# A minibinder against a carbon storage regulator

The starting design was a 66-residue minibinder modelled against the carbon storage regulator of bacterium 1XD42-8. All structures and binding effects described here were computed, not measured.

Target: MLSLQMKSGEYVTIGDNVVVQVFRDSGPQFRVSIKAPREIPIVRGAVLERTGQERPDGLYNRGPRKSPSEQIRSARKLEEIAKKKEGWQKEAEVRSDAMAEMDRILSNMDQNSAEIRYLRFQLERMVQASNFNKVSTGLQAG

Starting design: HSSSSSRRVRVLIMVRNKGKSAAEARRIAEAALELLRLPAPPGAKASAEDVPPYSPDYRPYEYDVR

The predicted pose of the binder on its target:
């Protein structure tokens, strides 16, 4: 008898012809015991794939499909996230456009003016800070 | 026990098609299920809404174990 700790969605092969994928609705791992003759090889899917063999087609990727109510809840959550991201992208666009317009206006003004040079210096600092925050958070300007 | 669906163990058993009738493949799946010792006894197949991806090489058999 072979005893295995398995995570939901893992699989084993039993001999050449049988694949077993197991799932549990909750909990991280559970014990599966297989009472087969020693002549019959039992191989974990992870081992099979690590040795270069392809994952058998026909297995669930993540487990059985969500119930209808869970599908609706997940879709609503994804929609909320997309709306929030769209809002952040619009705000970043407005800010970027405003900085570009300021640069265009200041570039057409008297560069010998101390006030204009100071404003350009401050604008450059704002642009650099915006780019640094994007890099630091993984966001990058298009 | 919690709710009827939240603590179940579900099993997909796939049997390679090649050289086997549907009746032979089903018997192999049932024999494989009997080799398993799971936290709960074997049960009926999961609901029809829950089907695995198509495979040309394997016949799928699903079981609920509570």
């Amino acid at each position: 008898m072979l005893s295995l700790q398995m995570k939901s969605g893992e699989y084993v092969t039993i001999g050449d012809n049988v694949v077993v994928q197991v799932f549990r609705d909750s909990g991280p791992q559970f014990r599966v015991s297989i009472k087969a003759p020693r002549e019959i090889p039992i191989v974990r899917g992870a081992v099979l794939e690590r040795t270069g063999q392809e994952r058998p087609d026909g297995l669930y990727n993540r487990g059985p499909r969500k119930s209808p109510s869970e599908q609706i809840r997940s879709a609503r959550k994804l929609e909320e996230i997309a709306k929030k991201k769209e809002g952040w992208q619009k705000e970043a666009e407005v800010r970027s456009d405003a900085m570009a317009e300021m640069d265009r206006i200041l570039s057409n003004m008297d560069q010998n003016s101390a006030e204009i040079r100071y404003l350009r210096f401050q604008l450059e600092r704002m642009v650099q800070a915006s780019n640094f925050n994007k890099v630091s958070t993984g966001l990058q300007a298009g | 026990h919690s709710s009827s669906s939240s603590r179940r163990v579900r099993v997909l058993i796939m049997v390679r098609n090649k050289g086997k009738s549907a009746a032979e493949a089903r018997r192999i799946a049932e024999a494989a299920l009997e080799l398993l010792r799971l936290p709960a006894p074997p049960g009926a197949k999961a609901s029809a809404e829950d089907v695995p991806p198509y495979s040309p090489d394997y016949r799928p058999y699903e079981y609920d174990v509570r």

The binder's first strand paired with the target's strand through backbone hydrogen bonds from Arg10, Leu12, Met14 and Arg16 to target Phe23, Gln21, Val19 and Asn17. Binder residues 35–38 lay along target residues 32–36. A long binder loop and the third strand that followed it met the target loop around Tyr60. Mutations below are all in the binder, and the parent sequence means the best design at that point.

## Trial 1: L12E+K20Y

Swapping in L12E+K20Y left a much weaker predicted binder, with no reliable pose. Strand residue Leu12 had packed against target Gln21, Leu59 and Tyr60, and loop residue Lys20 against target Asn17. A carboxylate probably suited Leu12's largely nonpolar site poorly, though Tyr20 may have contributed.

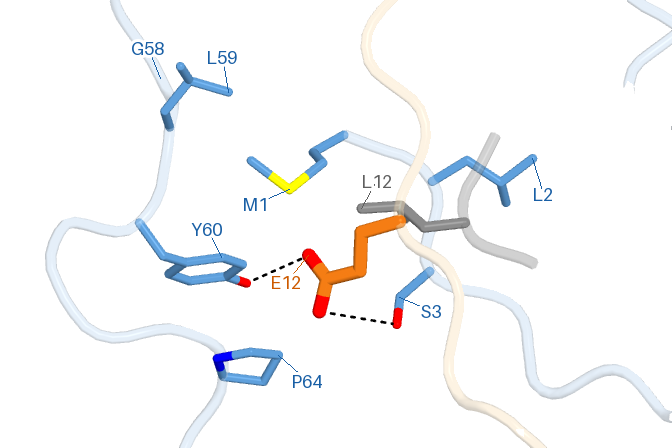
L12E near target Leu59 and Tyr60, with the old side chain gray, the new one orange and target residues blue. Only one of the repeated predictions is pictured each time, with dashes for its possible hydrogen bonds; some don't hold up in repeat predictions, and the text doesn't count them.

## Trial 2: R7S+P53E

When R7S+P53E was introduced, predicted binding was about the same. Arg7 had only grazed the target, and Ser7 made no lasting contact. Loop residue Pro53 had rested on target Gly58, Leu59 and Tyr60, whereas Glu53 just brushed Gly58. New packing of binder Leu36 on target Val20 may have compensated.

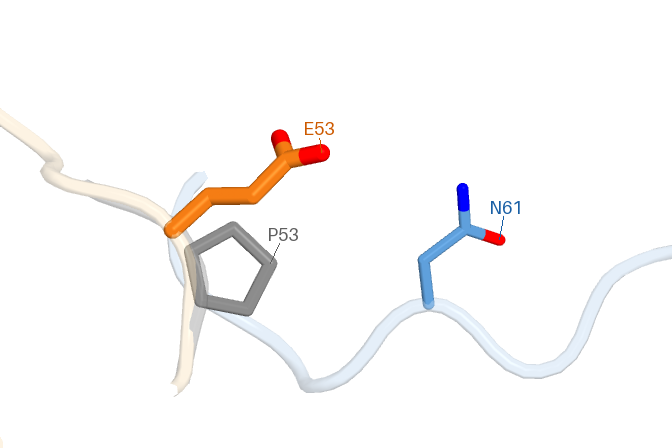
P53E with target Asn61, the old binder overlaid on the new pose.

## Trial 3: S4H+E62L

S4H+E62L made the binder stickier toward the target in the prediction, and this variant became the parent sequence. Position 4 had no stable contact either way. On the third strand, Glu62 had packed on and hydrogen-bonded to target Tyr60, which Leu62 only skimmed. The contacts did not explain the gain, though removing a charge beside an aromatic ring may have helped.

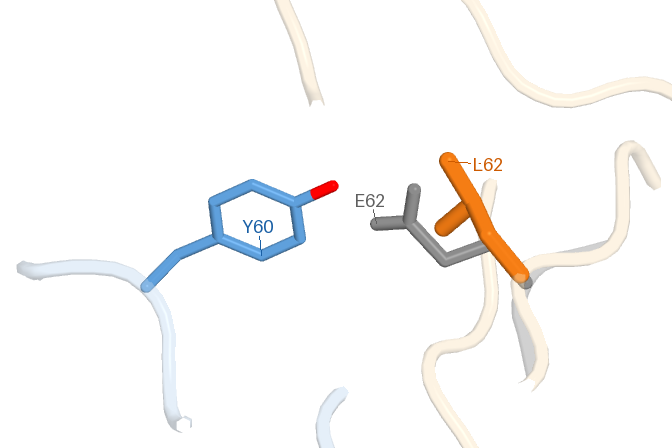
L62 from the E62L mutation with target Tyr60, the old binder overlaid on the new pose.

## Trial 4: D50S+D57N

D50S+D57N was predicted to bind much like the parent sequence. Ser50 kept Asp50's backbone hydrogen bond to target Tyr60 but lost the packing. Binder Asn57 packed on and hydrogen-bonded to target Asp57, a pairing that suits a neutral amide better than a second acid. These loop changes brought no net benefit.

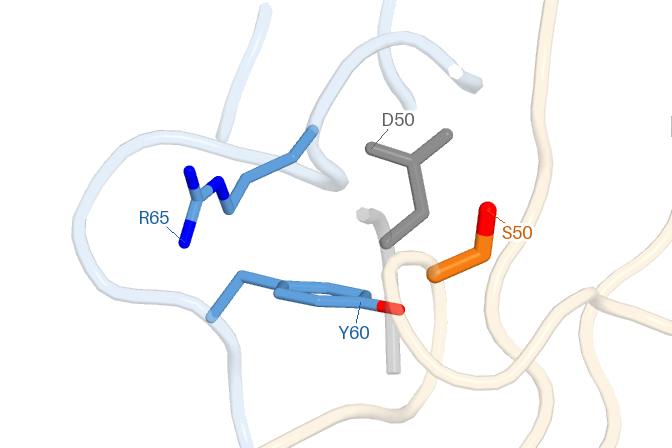
D50S with target Tyr60 and Arg65, the old binder overlaid on the new pose.

## Trial 5: R37K+L38H

Swapping in R37K+L38H gave a weaker predicted binder. Lys37 kept Arg37's packing on target Met1 and Ser33 and its backbone bond to Ser33. Neither leucine nor histidine at loop position 38 held a steady contact, so the contacts left the loss unexplained.

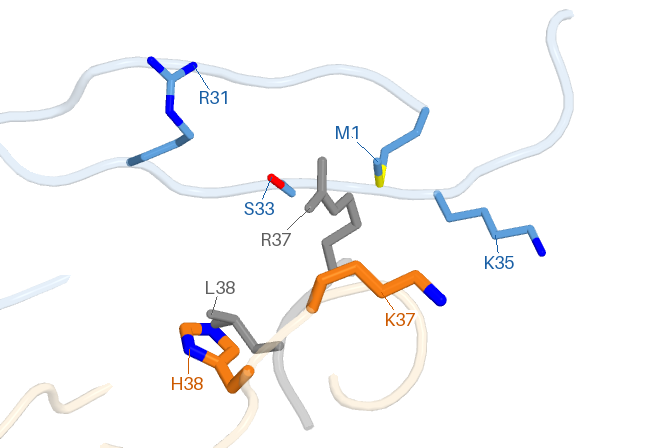
R37K+L38H near target Met1, Arg31, Ser33 and Lys35.

## Trial 6: S6G+L35M

With S6G+L35M, the modelled complex was about as tight as before. Ser6 had brushed target Asp25, while Gly6 made a backbone hydrogen bond to target Ser26. In the helix, Met35 reproduced Leu35's backbone bond to target Lys35 and its packing on target Lys35 and Ala36, as a similarly sized hydrophobic residue might.

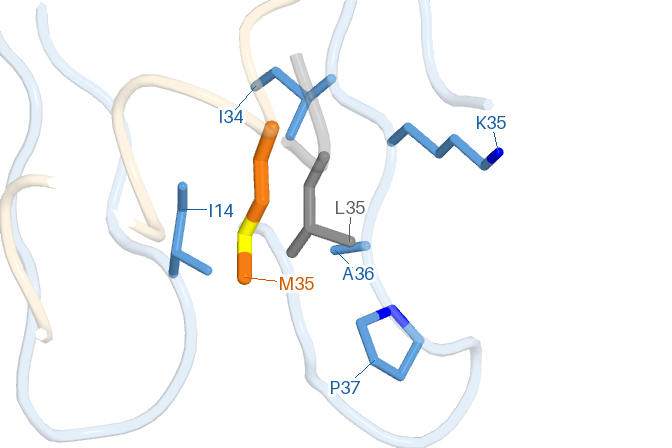
L35M near target Ile34, Lys35 and Ala36.

## Trial 7: L12G+S55N

L12G+S55N rendered the binder less sticky in the prediction. Asn55 kept Ser55's contacts with target Asp57. Gly12 retained the backbone bond to target Gln21 but had no side chain to pack on target Gln21, Leu59 and Tyr60. Binder Met14, Pro53 and Tyr58 each lost a packing contact too, suggesting that Leu12 supported the surrounding cluster.

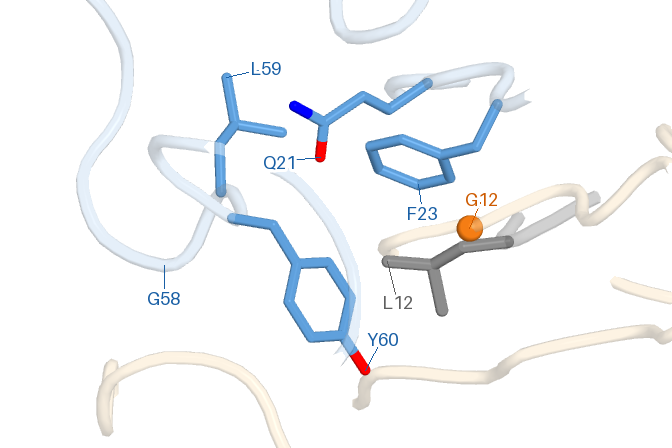
L12G near target Gln21, Leu59 and Tyr60.

## Trial 8: H1K+P52V

H1K+P52V brought no real change in predicted binding. Position 1 made no lasting contact as either residue. Pro52's packing on target Tyr60 faded to a light touch with valine, perhaps offset by a new backbone hydrogen bond from binder Val51 to that tyrosine.

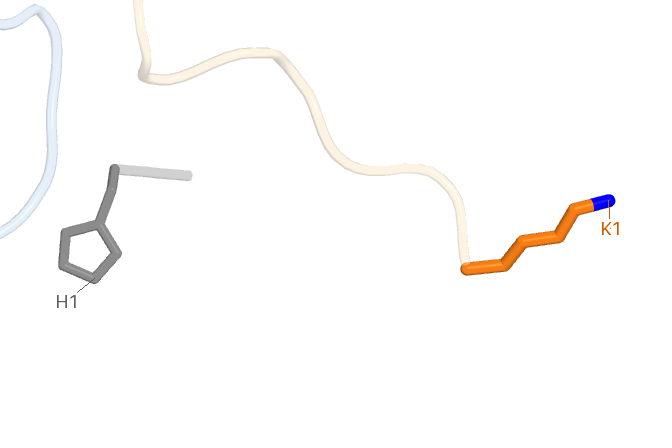
H1K, the old binder overlaid on the new pose, with no target residue close enough to draw.

## Trial 9: L38Q+P52L

Swapping in L38Q+P52L weakened predicted binding. Like Val52, Leu52 only skimmed target Tyr60, and binder Val51 gained the same bond. This time binder Pro53 lost its packing on target Leu59, and Ser55 on target Asp57. Gln38, like Leu38, had no steady contact, but this second loss with a polar residue there hinted that leucine mattered.

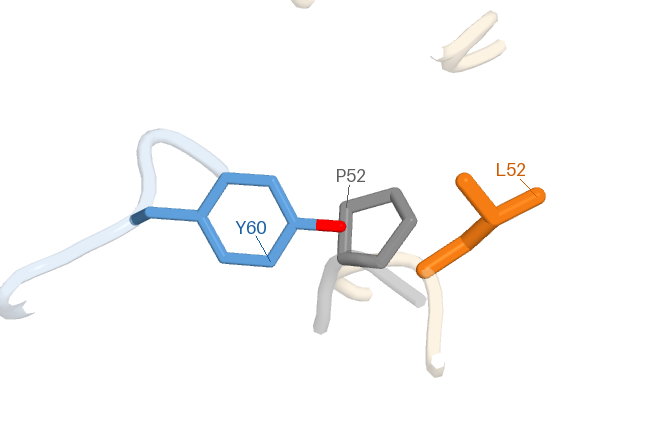
P52L with target Tyr60, the old binder overlaid on the new pose.

## Trial 10: L36N+Y58K

When L36N+Y58K was introduced, the predicted complex was far weaker and had no dependable pose. Loop residue Leu36 had packed on target Ile34, and strand residue Tyr58 on target Val19 and Pro56. Both nonpolar patches were offered polar side chains, and either mismatch could have been responsible.

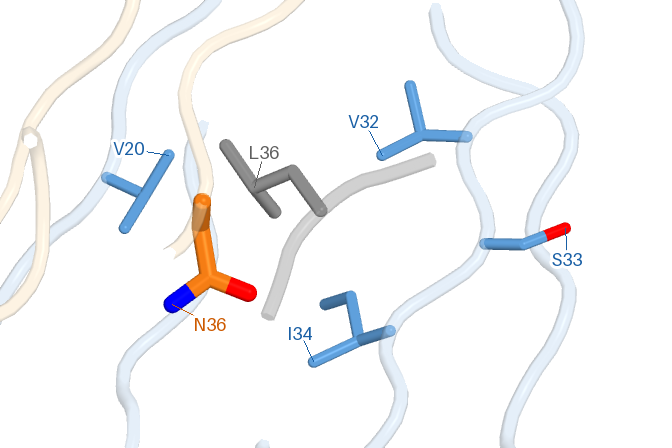
L36N near target Val20, Val32 and Ile34, the variant overlaid on the earlier pose.

## Trial 11: H1Y+Y58S

H1Y+Y58S lowered the binder's predicted stickiness. Position 1 again made no stable contact. Ser58 lost the tyrosine's packing on target Val19 and Pro56, probably because it was too short to reach. Binder Lys20 also lost its packing on target Asn17, and Ser55 its hydrogen bond to target Asp57.

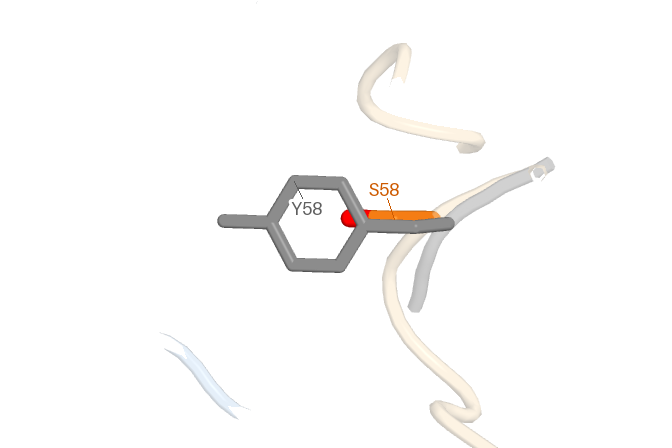
Y58S, the old binder overlaid on the new pose, with no target residue close enough to draw.

## Trial 12: R16T+P52E

R16T+P52E was a predicted improvement and became the parent sequence. Thr16 kept the backbone bond and packing with target Asn17, while giving up Arg16's hydrogen bond to target Asp16. Pro52 had only packed on target Tyr60. Glu52 also hydrogen-bonded to it through both backbone and side chain, and formed a salt bridge with target Arg65. These polar contacts were a plausible source of the gain, although the mutations were not tested separately.

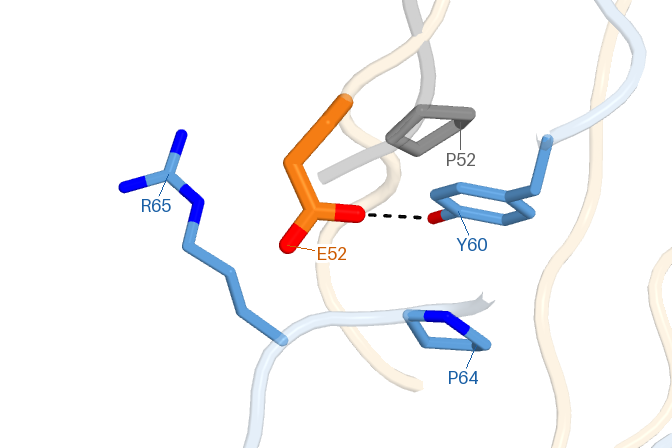
P52E with target Tyr60, Pro64 and Arg65, the old binder overlaid on the new pose.

## Trial 13: R37G+E52P

Swapping in R37G+E52P left a weaker predicted binder. Gly37 lost Arg37's backbone bond and packing with target Ser33, possibly through added loop flexibility. Pro52 still packed on target Tyr60 but lost both hydrogen bonds and the salt bridge to target Arg65. Binder Arg8's salt bridge to target Glu70 also disappeared.

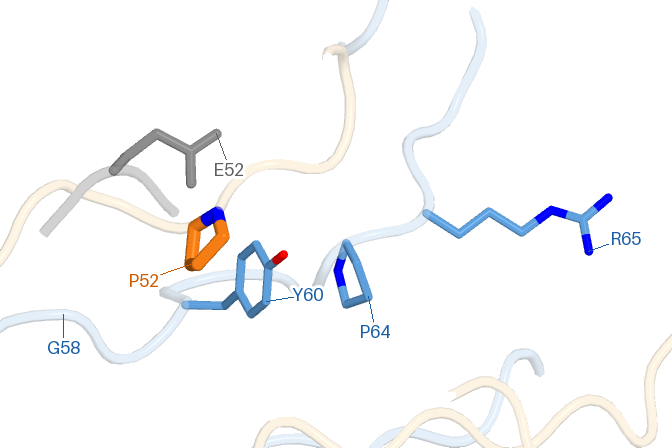
E52P near target Tyr60, Pro64 and Arg65.

## Trial 14: E30L+E52P

With E30L+E52P, the modelled complex was weaker. Helix position 30 had no steady target contact as either residue. Proline, lacking both a backbone NH and a charge, again kept only the packing on target Tyr60.

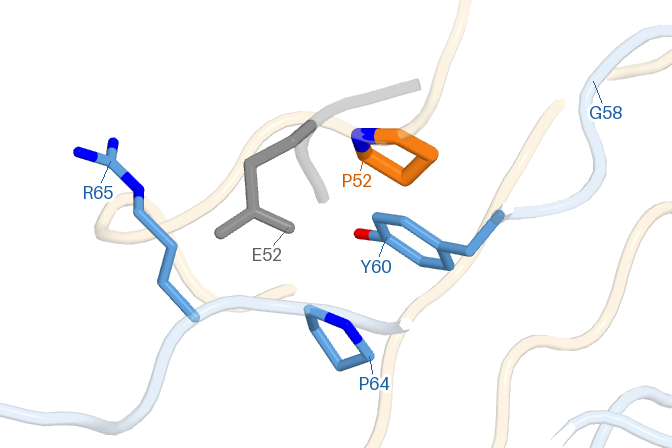
E52P with target Gly58, Tyr60, Pro64 and Arg65.

## Trial 15: K45R+E52P

K45R+E52P made the binder less sticky in the prediction. Position 45, on the second strand, made no lasting contact before or after, and Pro52 lost the same polar contacts. Three losses sharing E52P, each with a different partner mutation, pointed to the value of Glu52.

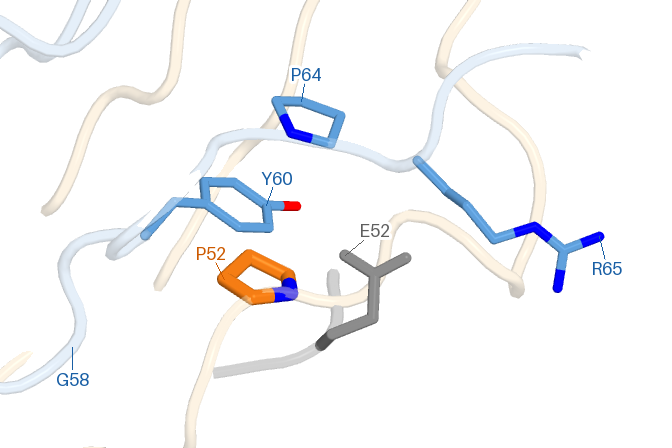
E52P beside target Tyr60 and Arg65.

## Trial 16: V9F+L36G

V9F+L36G was a large predicted step back from the parent sequence. Strand residue Val9 had only grazed the target, whereas Phe9 packed on target Val22 and Phe30. Gly36 lost Leu36's contact with target Ile34, the pose shifted, and binder Arg37 let go of target Ser33. The bulky ring, the missing leucine or both may have displaced the binder.

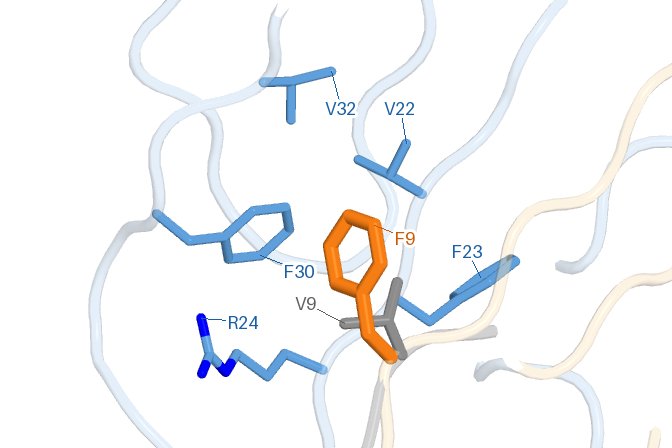
V9F near target Val22, Phe30 and Val32.

## Trial 17: E30L+L35M

Swapping in E30L+L35M reduced predicted binding. Position 30 still had no stable contact, and Met35 kept Leu35's contacts with target Lys35 while adding packing on target Ala36. Farther away, binder Glu52 lost its side-chain bond and packing with target Tyr60. Since Met35 had been tolerated in trial 6, an indirect effect of Leu30 was possible but unproven.

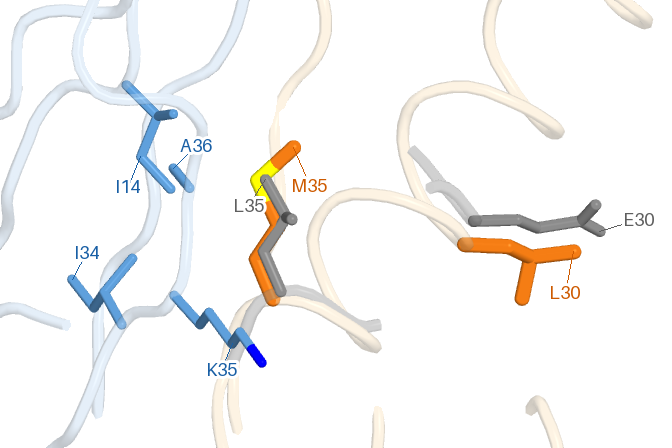
L35M+E30L, with target Ile34, Lys35 and Ala36.

## Trial 18: V11I+I13F

When V11I+I13F was introduced, the predicted complex was much weaker. Both strand positions went from light touches to packing, Ile11 on target Val22 and Phe13 on target Val20. However, binder Pro39 lost target Phe30, and Glu52 lost its side-chain bond and packing with target Tyr60. The larger residues may have crowded the paired strands at the expense of other contacts.

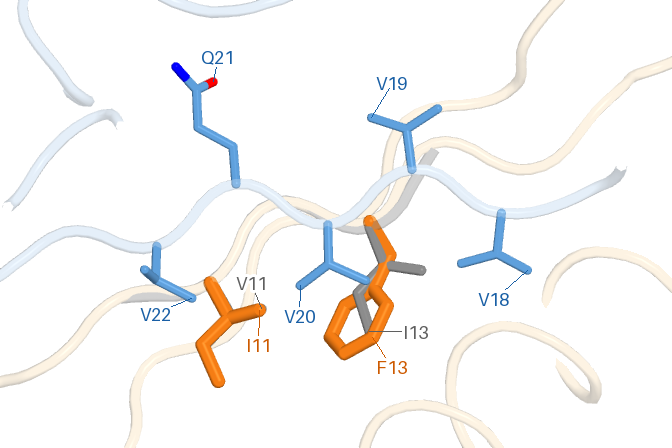
V11I+I13F along target Val18 to Val22.

## Final design and what the target wants

The best design came from trial 12. It carried S4H+R16T+P52E+E62L, had a confidently modelled interface, and was predicted to bind far better than the start.

Final design: HSSHSSRRVRVLIMVTNKGKSAAEARRIAEAALELLRLPAPPGAKASAEDVEPYSPDYRPYLYDVR

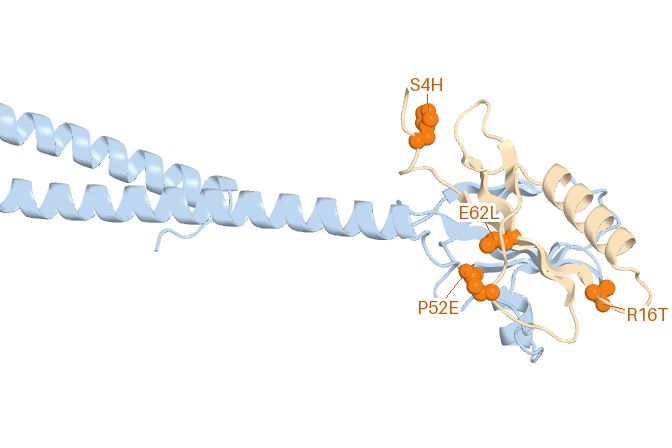
The final complex, with the target pale blue, the binder pale orange and side chains that differ from the start as orange spheres.

The predictions favored a binder strand paired with target residues 17–23 through positions 10, 12, 14 and 16, and a second backbone grip from positions 35 and 37 on target Lys35 and Ser33. They favored keeping nonpolar packing from Leu12 on target Leu59 and Tyr60, Leu36 on target Ile34, and Tyr58 on target Val19 and Pro56. Leu38, which packed on target Val22 and Val32 in the final model, also appeared worth keeping. The best-supported gain was glutamate at position 52, reaching target Tyr60 and Arg65. The evidence for leucine at position 62, packed on target Tyr60 and Pro64, was less direct.

The predictions disfavored variants with polar or very small residues at positions 12, 36 and 58, polar residues at 38, or added bulk at 9, 11 and 13. They also disfavored trading Glu52 back for proline. Because every trial paired two mutations, each of these single-position preferences remained an inference.